Fitting a nanobody to a cellobiose-specific PTS IIA component

A helical surface that mixes charged and greasy side chains poses a chemical problem. A binder must cover the hydrocarbon without stranding the charges, which give up water when buried and need partners in return. Here that surface belongs to the cellobiose-specific IIA component of a phosphotransferase system (PTS) from Entomoplasmatales, and the binder is a nanobody. All structures and binding effects described here are computed, and none comes from an experiment.

Target sequence: MNEKIINVSMELIATAGTAKSMALSAITIAQKKNKKKALEMLSEAKLELNKVHNIHGDLIAQEAGGEKLDISLLFVHSQDHLTSAIIIIDLAEHLINLYTN

Starting nanobody: QVQLQESGGGLVQPGGSLRLSCAASGFLIKAYNMGWFRQAPGKEREFVAASRPGDGKTNYADSVKGRFTISTDNAKNTVYLQMNSLNSGDTAVYYCAAQQPYGPSVYVPSEYQYWGQGTQVTVSS

Structure prediction before any mutation:
């Protein structure tokens, strides 16, 4: 496995976990009717995740440019974490609006 | 409630300028790809410009590059489109739109979650 892919995979897993935790905290803040703080926390979650998503996009661009990437179970697992974080963030946005309407 | 509200459209002479504004509520633009699209009568909605959060990277359609400038004011939660050197080909309804920052493409209308109602820009002598 390419050392770059291992490092990217571990970074994706860790950062996705942080973003998920922030998004869940934003829901809790919204339950306490603090919409402004909830939206700020959710925005921080999105920006946190976007840092590693850009790295993922760079790898996709390299593959599209003809560079072969070693794909491993670790890398696939990191994509699961990325996807779940995106889903949680998207749902959290709707829940924030529901709780603070 | 999530809402995007465009303003600043109107009638302008060829070579003139307009500045469009789009005020957002229900979400913070600092965490979204913000885009401008336009639709002329009988045509499909087309990409005009986008601004990415964080690094402020911008993208423009070839037909407007050098003439239009997208910008954001996070404190006012508002995105702008400065349109200079307008010509008749710029006549359209202009739409503001928002996409998650991790969206796959800023160029594709179907990838945007939130849309404004649009503001008419008409370029005529």
């Amino acid at each position: 496995m390419n050392e770059k892919i291992i490092n990217v995979s571990m970074e994706l897993i860790a950062t996705a976990g942080t973003a998920k935790s922030m998004a869940l905290s934003a829901i809790t803040i919204a339950q306490k009717k603090n919409k402004k703080k909830a939206l700020e926390m959710l925005s921080e979650a999105k920006l946190e995740l976007n840092k590693v998503h850009n790295i993922h996009g760079d790898l996709i661009a390299q593959e599209a440019g003809g560079e072969k990437l070693d794909i491993s179970l670790l890398f696939v697992h990191s994509q699961d974490h990325l996807t779940s974080a995106i889903i949680i963030i998207d749902l959290a946005e709707h829940l924030i609006n529901l709780y603070t309407n | 409630q999530v809402q995007l509200q465009e303003s600043g459209g109107g009638l302008v002479q060829p070579g003139g300028s307009l500045r469009l504004s789009c005020a957002a509520s229900g979400f913070l633009i600092k965490a979204y790809n913000m885009g401008w699209f336009r639709q002329a009568p009988g045509k499909e909605r087309e990409f005009v410009a986008a601004s990415r959060p964080g690094d402020g990277k911008t993208n423009y359609a070839d037909s407007v590059k050098g003439r239009f400038t997208i910008s954001t004011d996070n404190a006012k939660n508002t995105v702008y489109l400065q349109m200079n050197s307008l010509n008749s080909g710029d006549t359209a309804v202009y739409y503001c739109a928002a996409q998650q920052p991790y969206g796959p493409s800023v160029y594709v209308p179907s990838e945007y979650q939130y849309w404004g109602q649009g503001t008419q820009v008409t370029v005529s002598s």

Numbering runs sequentially along each chain and follows no antibody scheme. Mutations are always in the nanobody, whose CDR1 and CDR3 loops make most of the contacts. Each round is compared with the baseline, the best design so far.

Q: What does Tyr102→Met do in CDR3?

A: Predicted affinity is far lower. Tyr102 rests against the target's Lys46, Leu49, His53 and Ile86 and hydrogen bonds to Asp90, with a backbone hydrogen bond to His53 as well. The methionine variant has no reliable pose, perhaps because a slim, flexible chain cannot replace a broad ring.

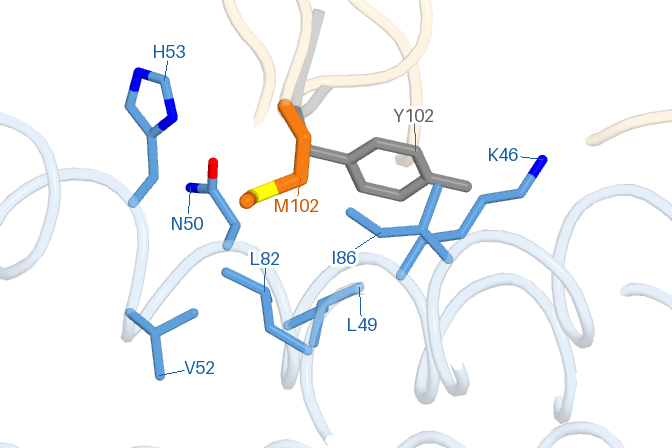
Tyr102→Met near the target's Leu49, His53 and Ile86, with the old side chain gray, the new one orange and target residues blue, as in all close-ups. The close-ups each come from a single predicted structure, whose polar contacts are dashed; the discussion ignores those that don't recur across predictions.

Q: What about Pro101→His next door?

A: This is a much poorer predicted binder. Pro101 lies against the target's Lys46 and Asn50, whereas histidine leaves the nanobody's placement uncertain. A bulkier, polar ring may fit badly here.

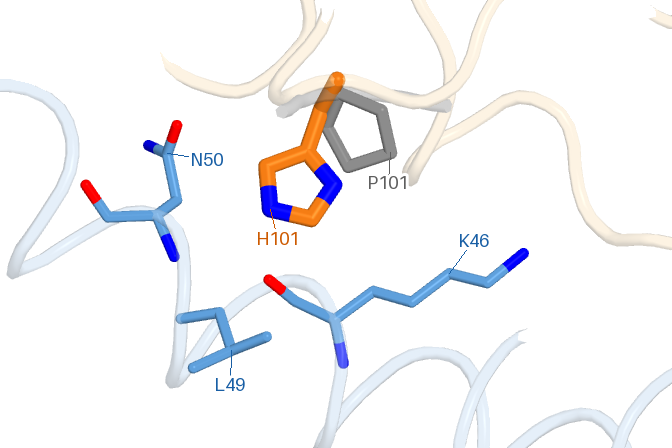
Pro101→His beside the target's Lys46, Leu49 and Asn50.

Q: How does Leu28→Phe fare in CDR1?

A: Predicted affinity is about the same. Phenylalanine covers the target's Leu39 and Glu40 just as leucine does. Elsewhere, the binder's Tyr102 gains contact with Ile89 while its Tyr32 stops packing against Lys46. Leucine stays.

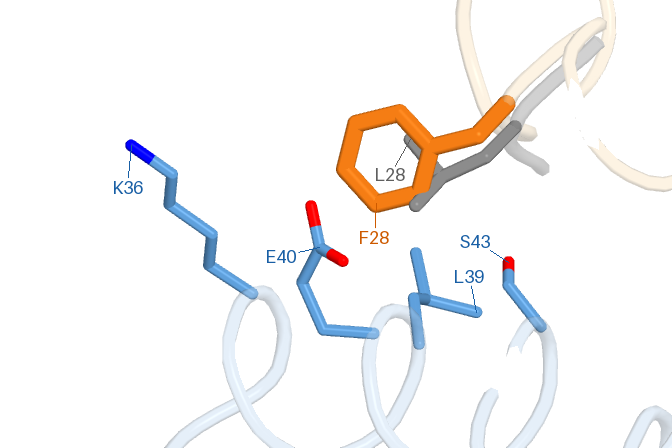
Leu28→Phe with the target's Leu39, Glu40 and Ser43.

Q: What follows from Pro101→Glu?

A: Predicted affinity falls sharply. A carboxylate could in principle pair with the target's Lys46, which the proline touches, but no dependable complex emerges. Taken with histidine, this suggests that the position dislikes polar side chains.

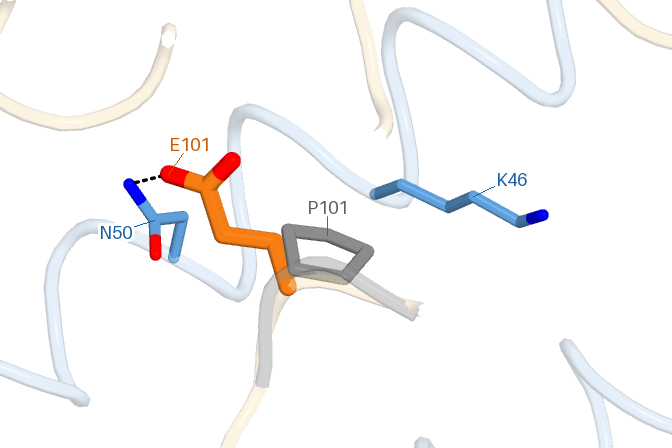
Pro101→Glu near the target's Lys46 and Asn50.

Q: What happens with Tyr32→Arg and Tyr114→His together?

A: The pair makes a poorer predicted binder. Both tyrosines, in CDR1 and CDR3 respectively, hydrogen bond to the target's Glu93, and Tyr32 also bonds to and leans on Lys46. The variant's pose is too uncertain to show what replaces these contacts, and neither mutation can be blamed alone.

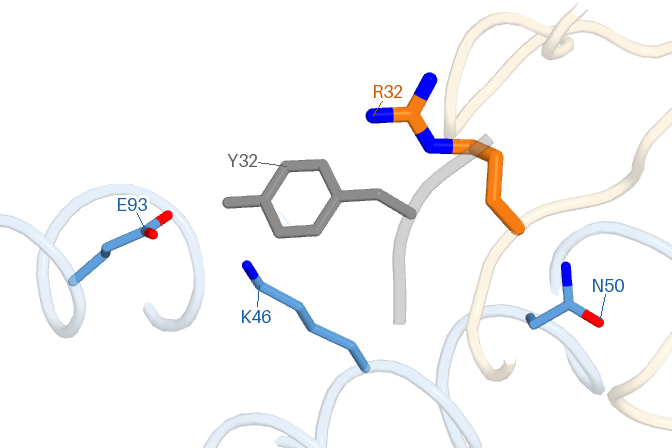
Tyr32→Arg among the target's Lys46, Asn50 and Glu93.

Q: And Leu28→Ile with Ala31→Leu?

A: Predicted affinity is much lower. Leu28 sits on the target's Leu39 and Glu40, and the small Ala31 nestles against Ser43, Lys46 and Leu47. The double mutant finds no convincing position. Crowding at 31 or altered branching at 28 could be responsible.

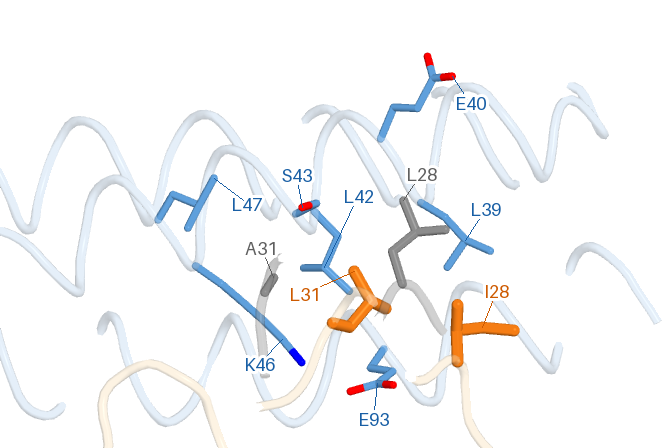
Leu28→Ile and Ala31→Leu along the target's Leu39, Glu40, Ser43, Lys46 and Leu47.

Q: What is the effect of Leu28→His?

A: The result is a far poorer predicted binder. Leucine's packing against the target's Leu39 and Glu40 gives way to an unresolved binding mode. Since phenylalanine is tolerated, the likelier problem is histidine's polarity rather than its ring.

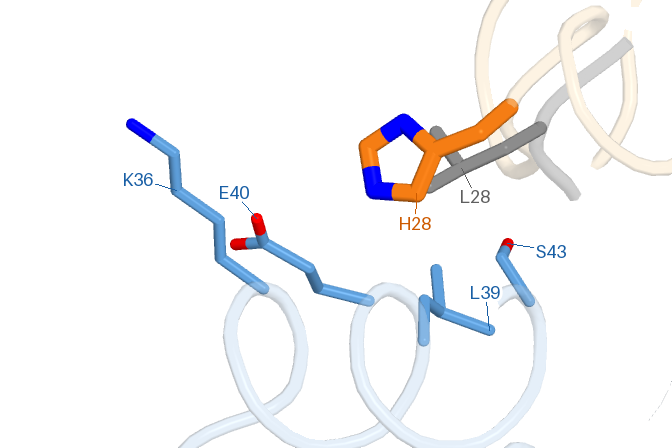
Leu28→His next to the target's Leu39 and Glu40.

Q: How does Tyr32→Leu compare?

A: Predicted affinity hardly moves, so tyrosine remains. Leucine still packs against the target's Lys46 but cannot hydrogen bond to it or to Glu93. The binder's Pro53, in CDR2, also leaves Leu47, and its Tyr102 loses the bond to Asp90. These exposed-looking hydrogen bonds may be worth little because water competes for them.

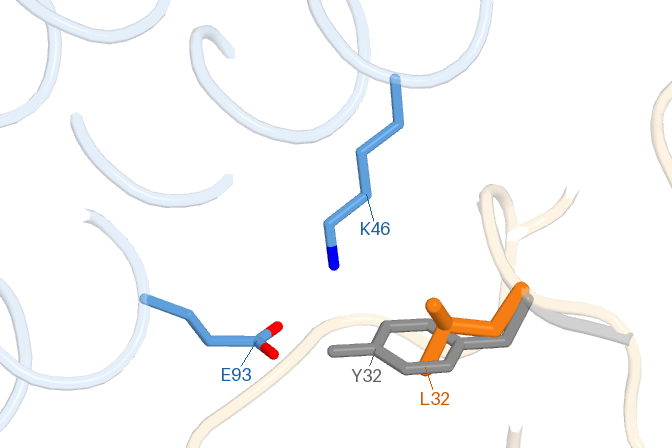
Tyr32→Leu with the target's Lys46 and Glu93.

Q: What comes of Leu28→Tyr?

A: The variant is level with the baseline in predicted affinity and is not kept. Tyrosine covers the same target residues, Leu39 and Glu40, apparently serving as well as phenylalanine. The binder meanwhile loses hydrogen bonds from Gln100 to Asp90 and from Tyr114 to Glu93, along with Tyr32's packing on Lys46, at no evident net cost.

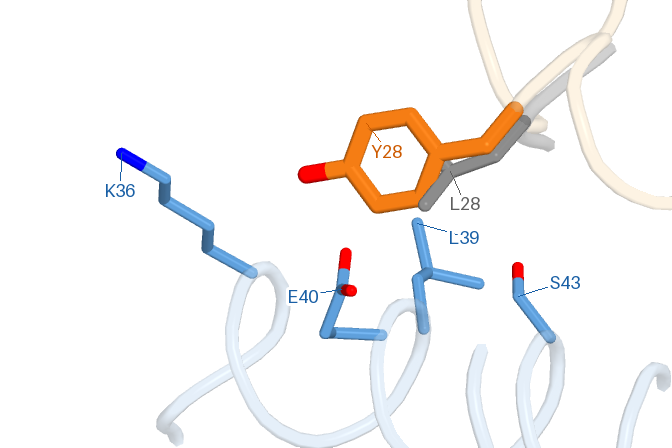
Leu28→Tyr near the target's Leu39, Glu40 and Ser43.

Q: What does Tyr114→Lys do?

A: Predicted affinity is higher, and this design becomes the baseline. Tyrosine's hydrogen bond to the target's Glu93 is replaced by a salt bridge, with no other contact changing. The likely benefit is that lysine answers the carboxylate with a full opposite charge.

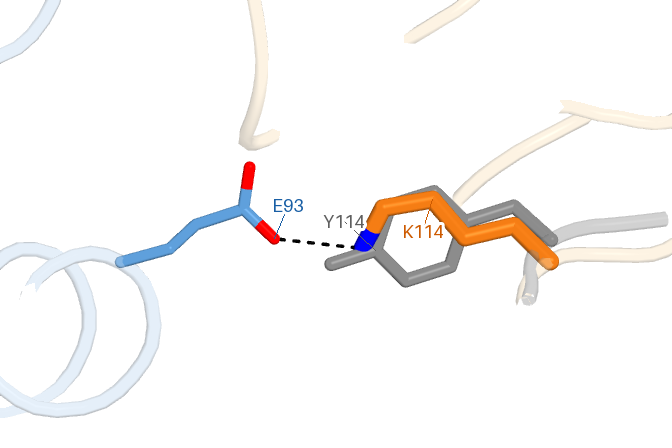
Tyr114→Lys beside the target's Glu93.

Q: With Lys114 in place, how does Leu28→Met fare?

A: It gives a poorer predicted binder. Methionine keeps leucine's contacts with the target's Leu39 and Glu40, though the binder's Gln100 no longer packs against Lys46. A more flexible chain may cost more to hold still, but the contacts do not settle the cause.

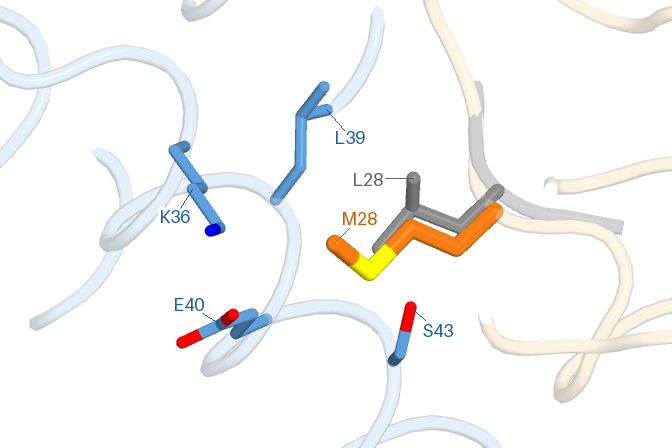
Leu28→Met with the target's Leu39 and Glu40.

Q: What about Phe27→Tyr in CDR1?

A: Predicted affinity is lower. Either ring only grazes the target's Leu39 and Glu93, so the added hydroxyl gains no partner on the target. Gln100 of the binder again loses its packing against Lys46, but the contacts offer no clear explanation.

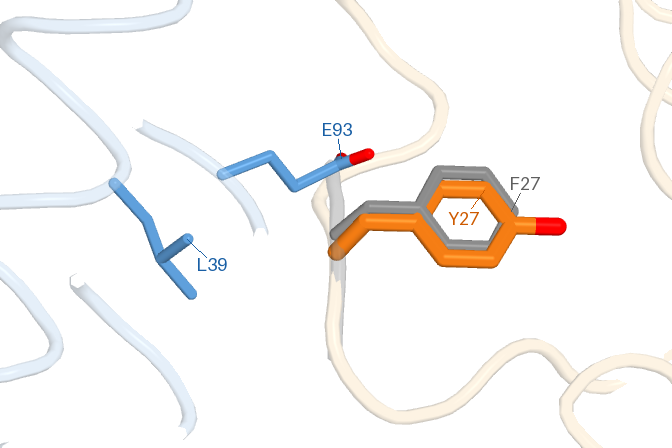
Phe27→Tyr near the target's Leu39 and Glu93.

Q: What happens with Tyr102→Trp?

A: This is a better predicted binder and takes over as the baseline. Tryptophan retains tyrosine's packing against the target's Leu49, His53 and Ile86 and extends it to Lys46, Asn50 and Ile89. The hydrogen bonds to Asp90 and His53 disappear. Elsewhere, the binder's Ala31 gains contact with Leu47 and its Gln100 stops packing against Lys46. Wider coverage of a largely hydrophobic patch seems to outweigh the lost bonds.

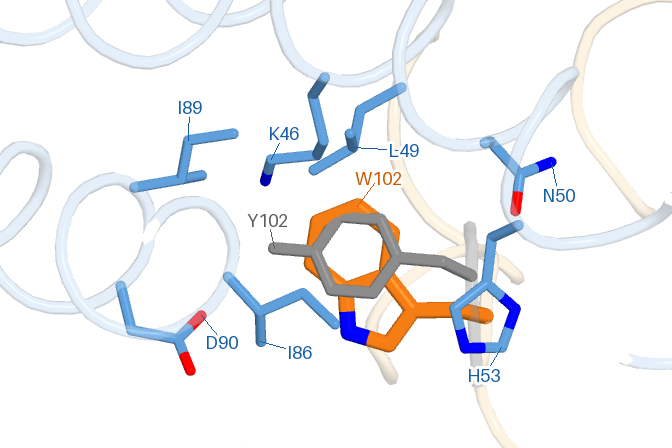
Tyr102→Trp among the target's Lys46, Leu49, Asn50, His53, Ile86 and Ile89.

Q: And Trp102→Gly?

A: Predicted affinity drops steeply. Glycine has no side chain to cover the target's Leu49, Ile86, Ile89 and their neighbors, and the nanobody cannot be placed with any certainty. Together with methionine, this points to a large aromatic ring as the anchor.

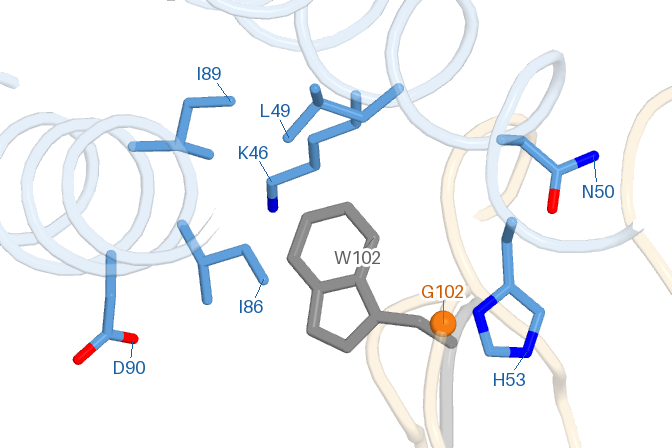
Trp102→Gly with the target's Leu49, His53, Ile86 and Ile89.

Q: What does Gly26→Leu change in CDR1?

A: Predicted affinity is essentially unchanged, and glycine stays. The backbone hydrogen bond to the target's Asn97 survives, and leucine adds packing against that residue. Laying hydrocarbon on a polar side chain at the edge of the site probably earns little.

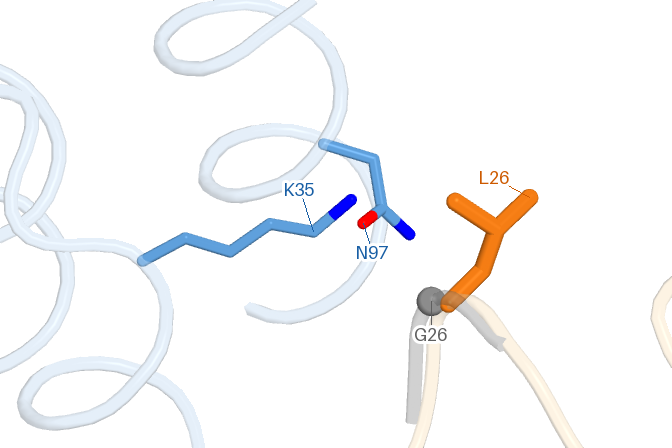
Gly26→Leu near the target's Lys35 and Asn97.

Q: How do Pro101→Ile and Pro104→Arg do together in CDR3?

A: The pair has higher predicted affinity, and both mutations enter the baseline. Ile101 packs against the target's Asn50 as proline does, while Arg104 just brushes Ile60 from a position that previously had no lasting contact. The binder's Ala31 and Pro53 both leave Leu47, and its Tyr32 loses the hydrogen bond to Lys46. These contacts do not explain the gain, and neither mutation can take sole credit. Replacing the prolines may let the loop settle differently. Position 101 evidently need not be proline, and a nonpolar residue may be what matters.

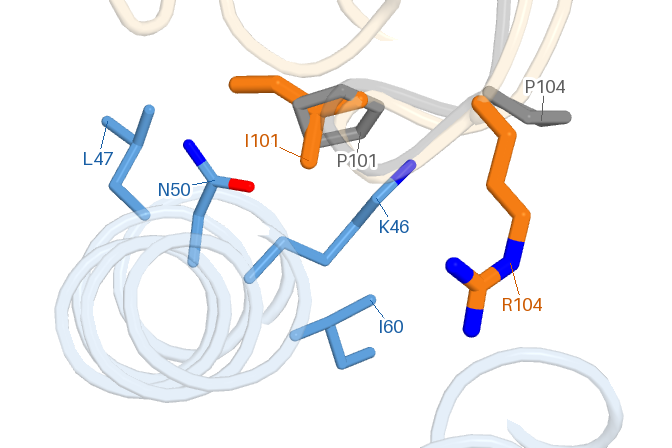
Pro101→Ile and Pro104→Arg with the target's Lys46, Leu47, Asn50 and Ile60.

Q: What results from Tyr32→Trp with Gln100→Asp?

A: The design is neither a better nor a poorer predicted binder, so the baseline stands. Tyr32 bonds to and packs against the target's Glu93, whereas tryptophan only skims Glu93 and Lys46. Gln100 hydrogen bonds to both Lys46 and Asp90, while aspartate forms a salt bridge with Lys46 but brings negative charge close to Asp90. Attraction and repulsion may cancel. In CDR1, Lys30 gains contact with the target's Ser43, and Ala31 regains Leu47 but loses its backbone bond to Lys46.

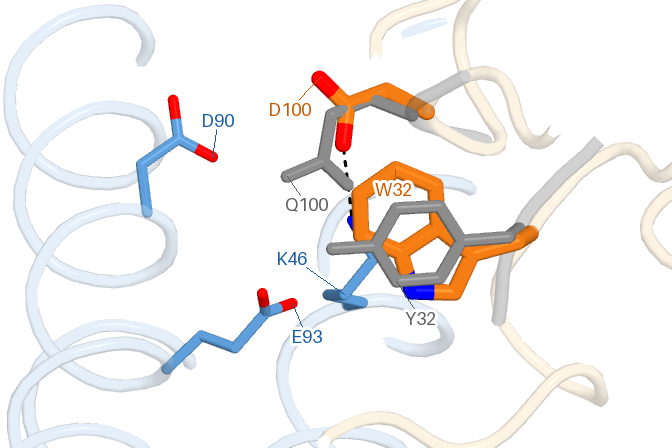
Tyr32→Trp and Gln100→Asp among the target's Lys46, Asp90 and Glu93.

Q: What does Leu28→Val do?

A: Predicted affinity goes down, and leucine is retained. In this baseline Leu28 touches the target's Leu39, Glu40 and Ser43. Valine keeps Leu39 and Ser43 but loses Glu40, presumably because it is too short.

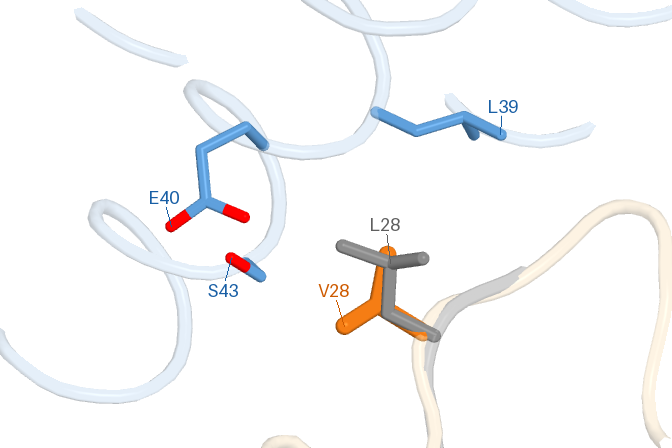
Leu28→Val beside the target's Leu39, Glu40 and Ser43.

The best design overall carries Pro101→Ile, Tyr102→Trp, Pro104→Arg and Tyr114→Lys, all in CDR3. It is a far better predicted binder than the starting nanobody, and its interface is modelled with confidence.

Final nanobody: QVQLQESGGGLVQPGGSLRLSCAASGFLIKAYNMGWFRQAPGKEREFVAASRPGDGKTNYADSVKGRFTISTDNAKNTVYLQMNSLNSGDTAVYYCAAQQIWGRSVYVPSEYQKWGQGTQVTVSS

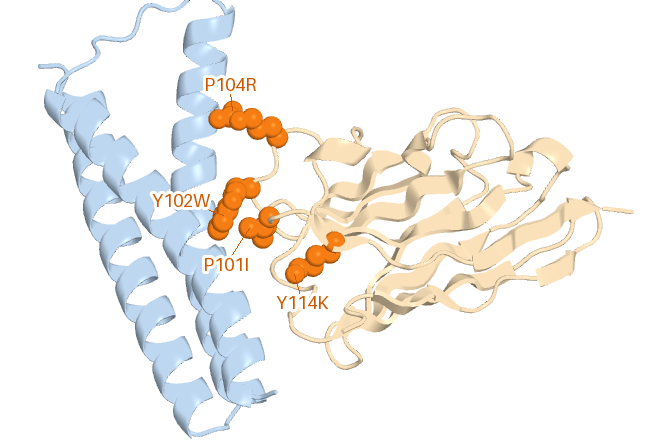
The whole final complex, with the target pale blue, the binder pale orange and side chains that differ from the start as orange spheres.

Q: What does this target want from a binder?

A: The predictions favor a large aromatic at binder position 102, with tryptophan the best tried, over the target's Leu49, His53, Ile86 and Ile89. They favor lysine at 114 opposite Glu93, and the binder's Lys30 makes a similar, untested salt bridge with Glu40. Position 28 suits leucine, phenylalanine or tyrosine against the target's Leu39, and 101 suits a nonpolar residue against Asn50, with isoleucine supported only alongside Arg104. The binder's small Ala31 and neutral Gln100, which links the target's Lys46 and Asp90, round out the interface, while position 32 tolerates leucine in place of tyrosine. The predictions disfavor methionine or glycine at 102, histidine or glutamate at 101, histidine, methionine or valine at 28, and tyrosine at 27, as well as Arg32 combined with His114 and Ile28 combined with Leu31.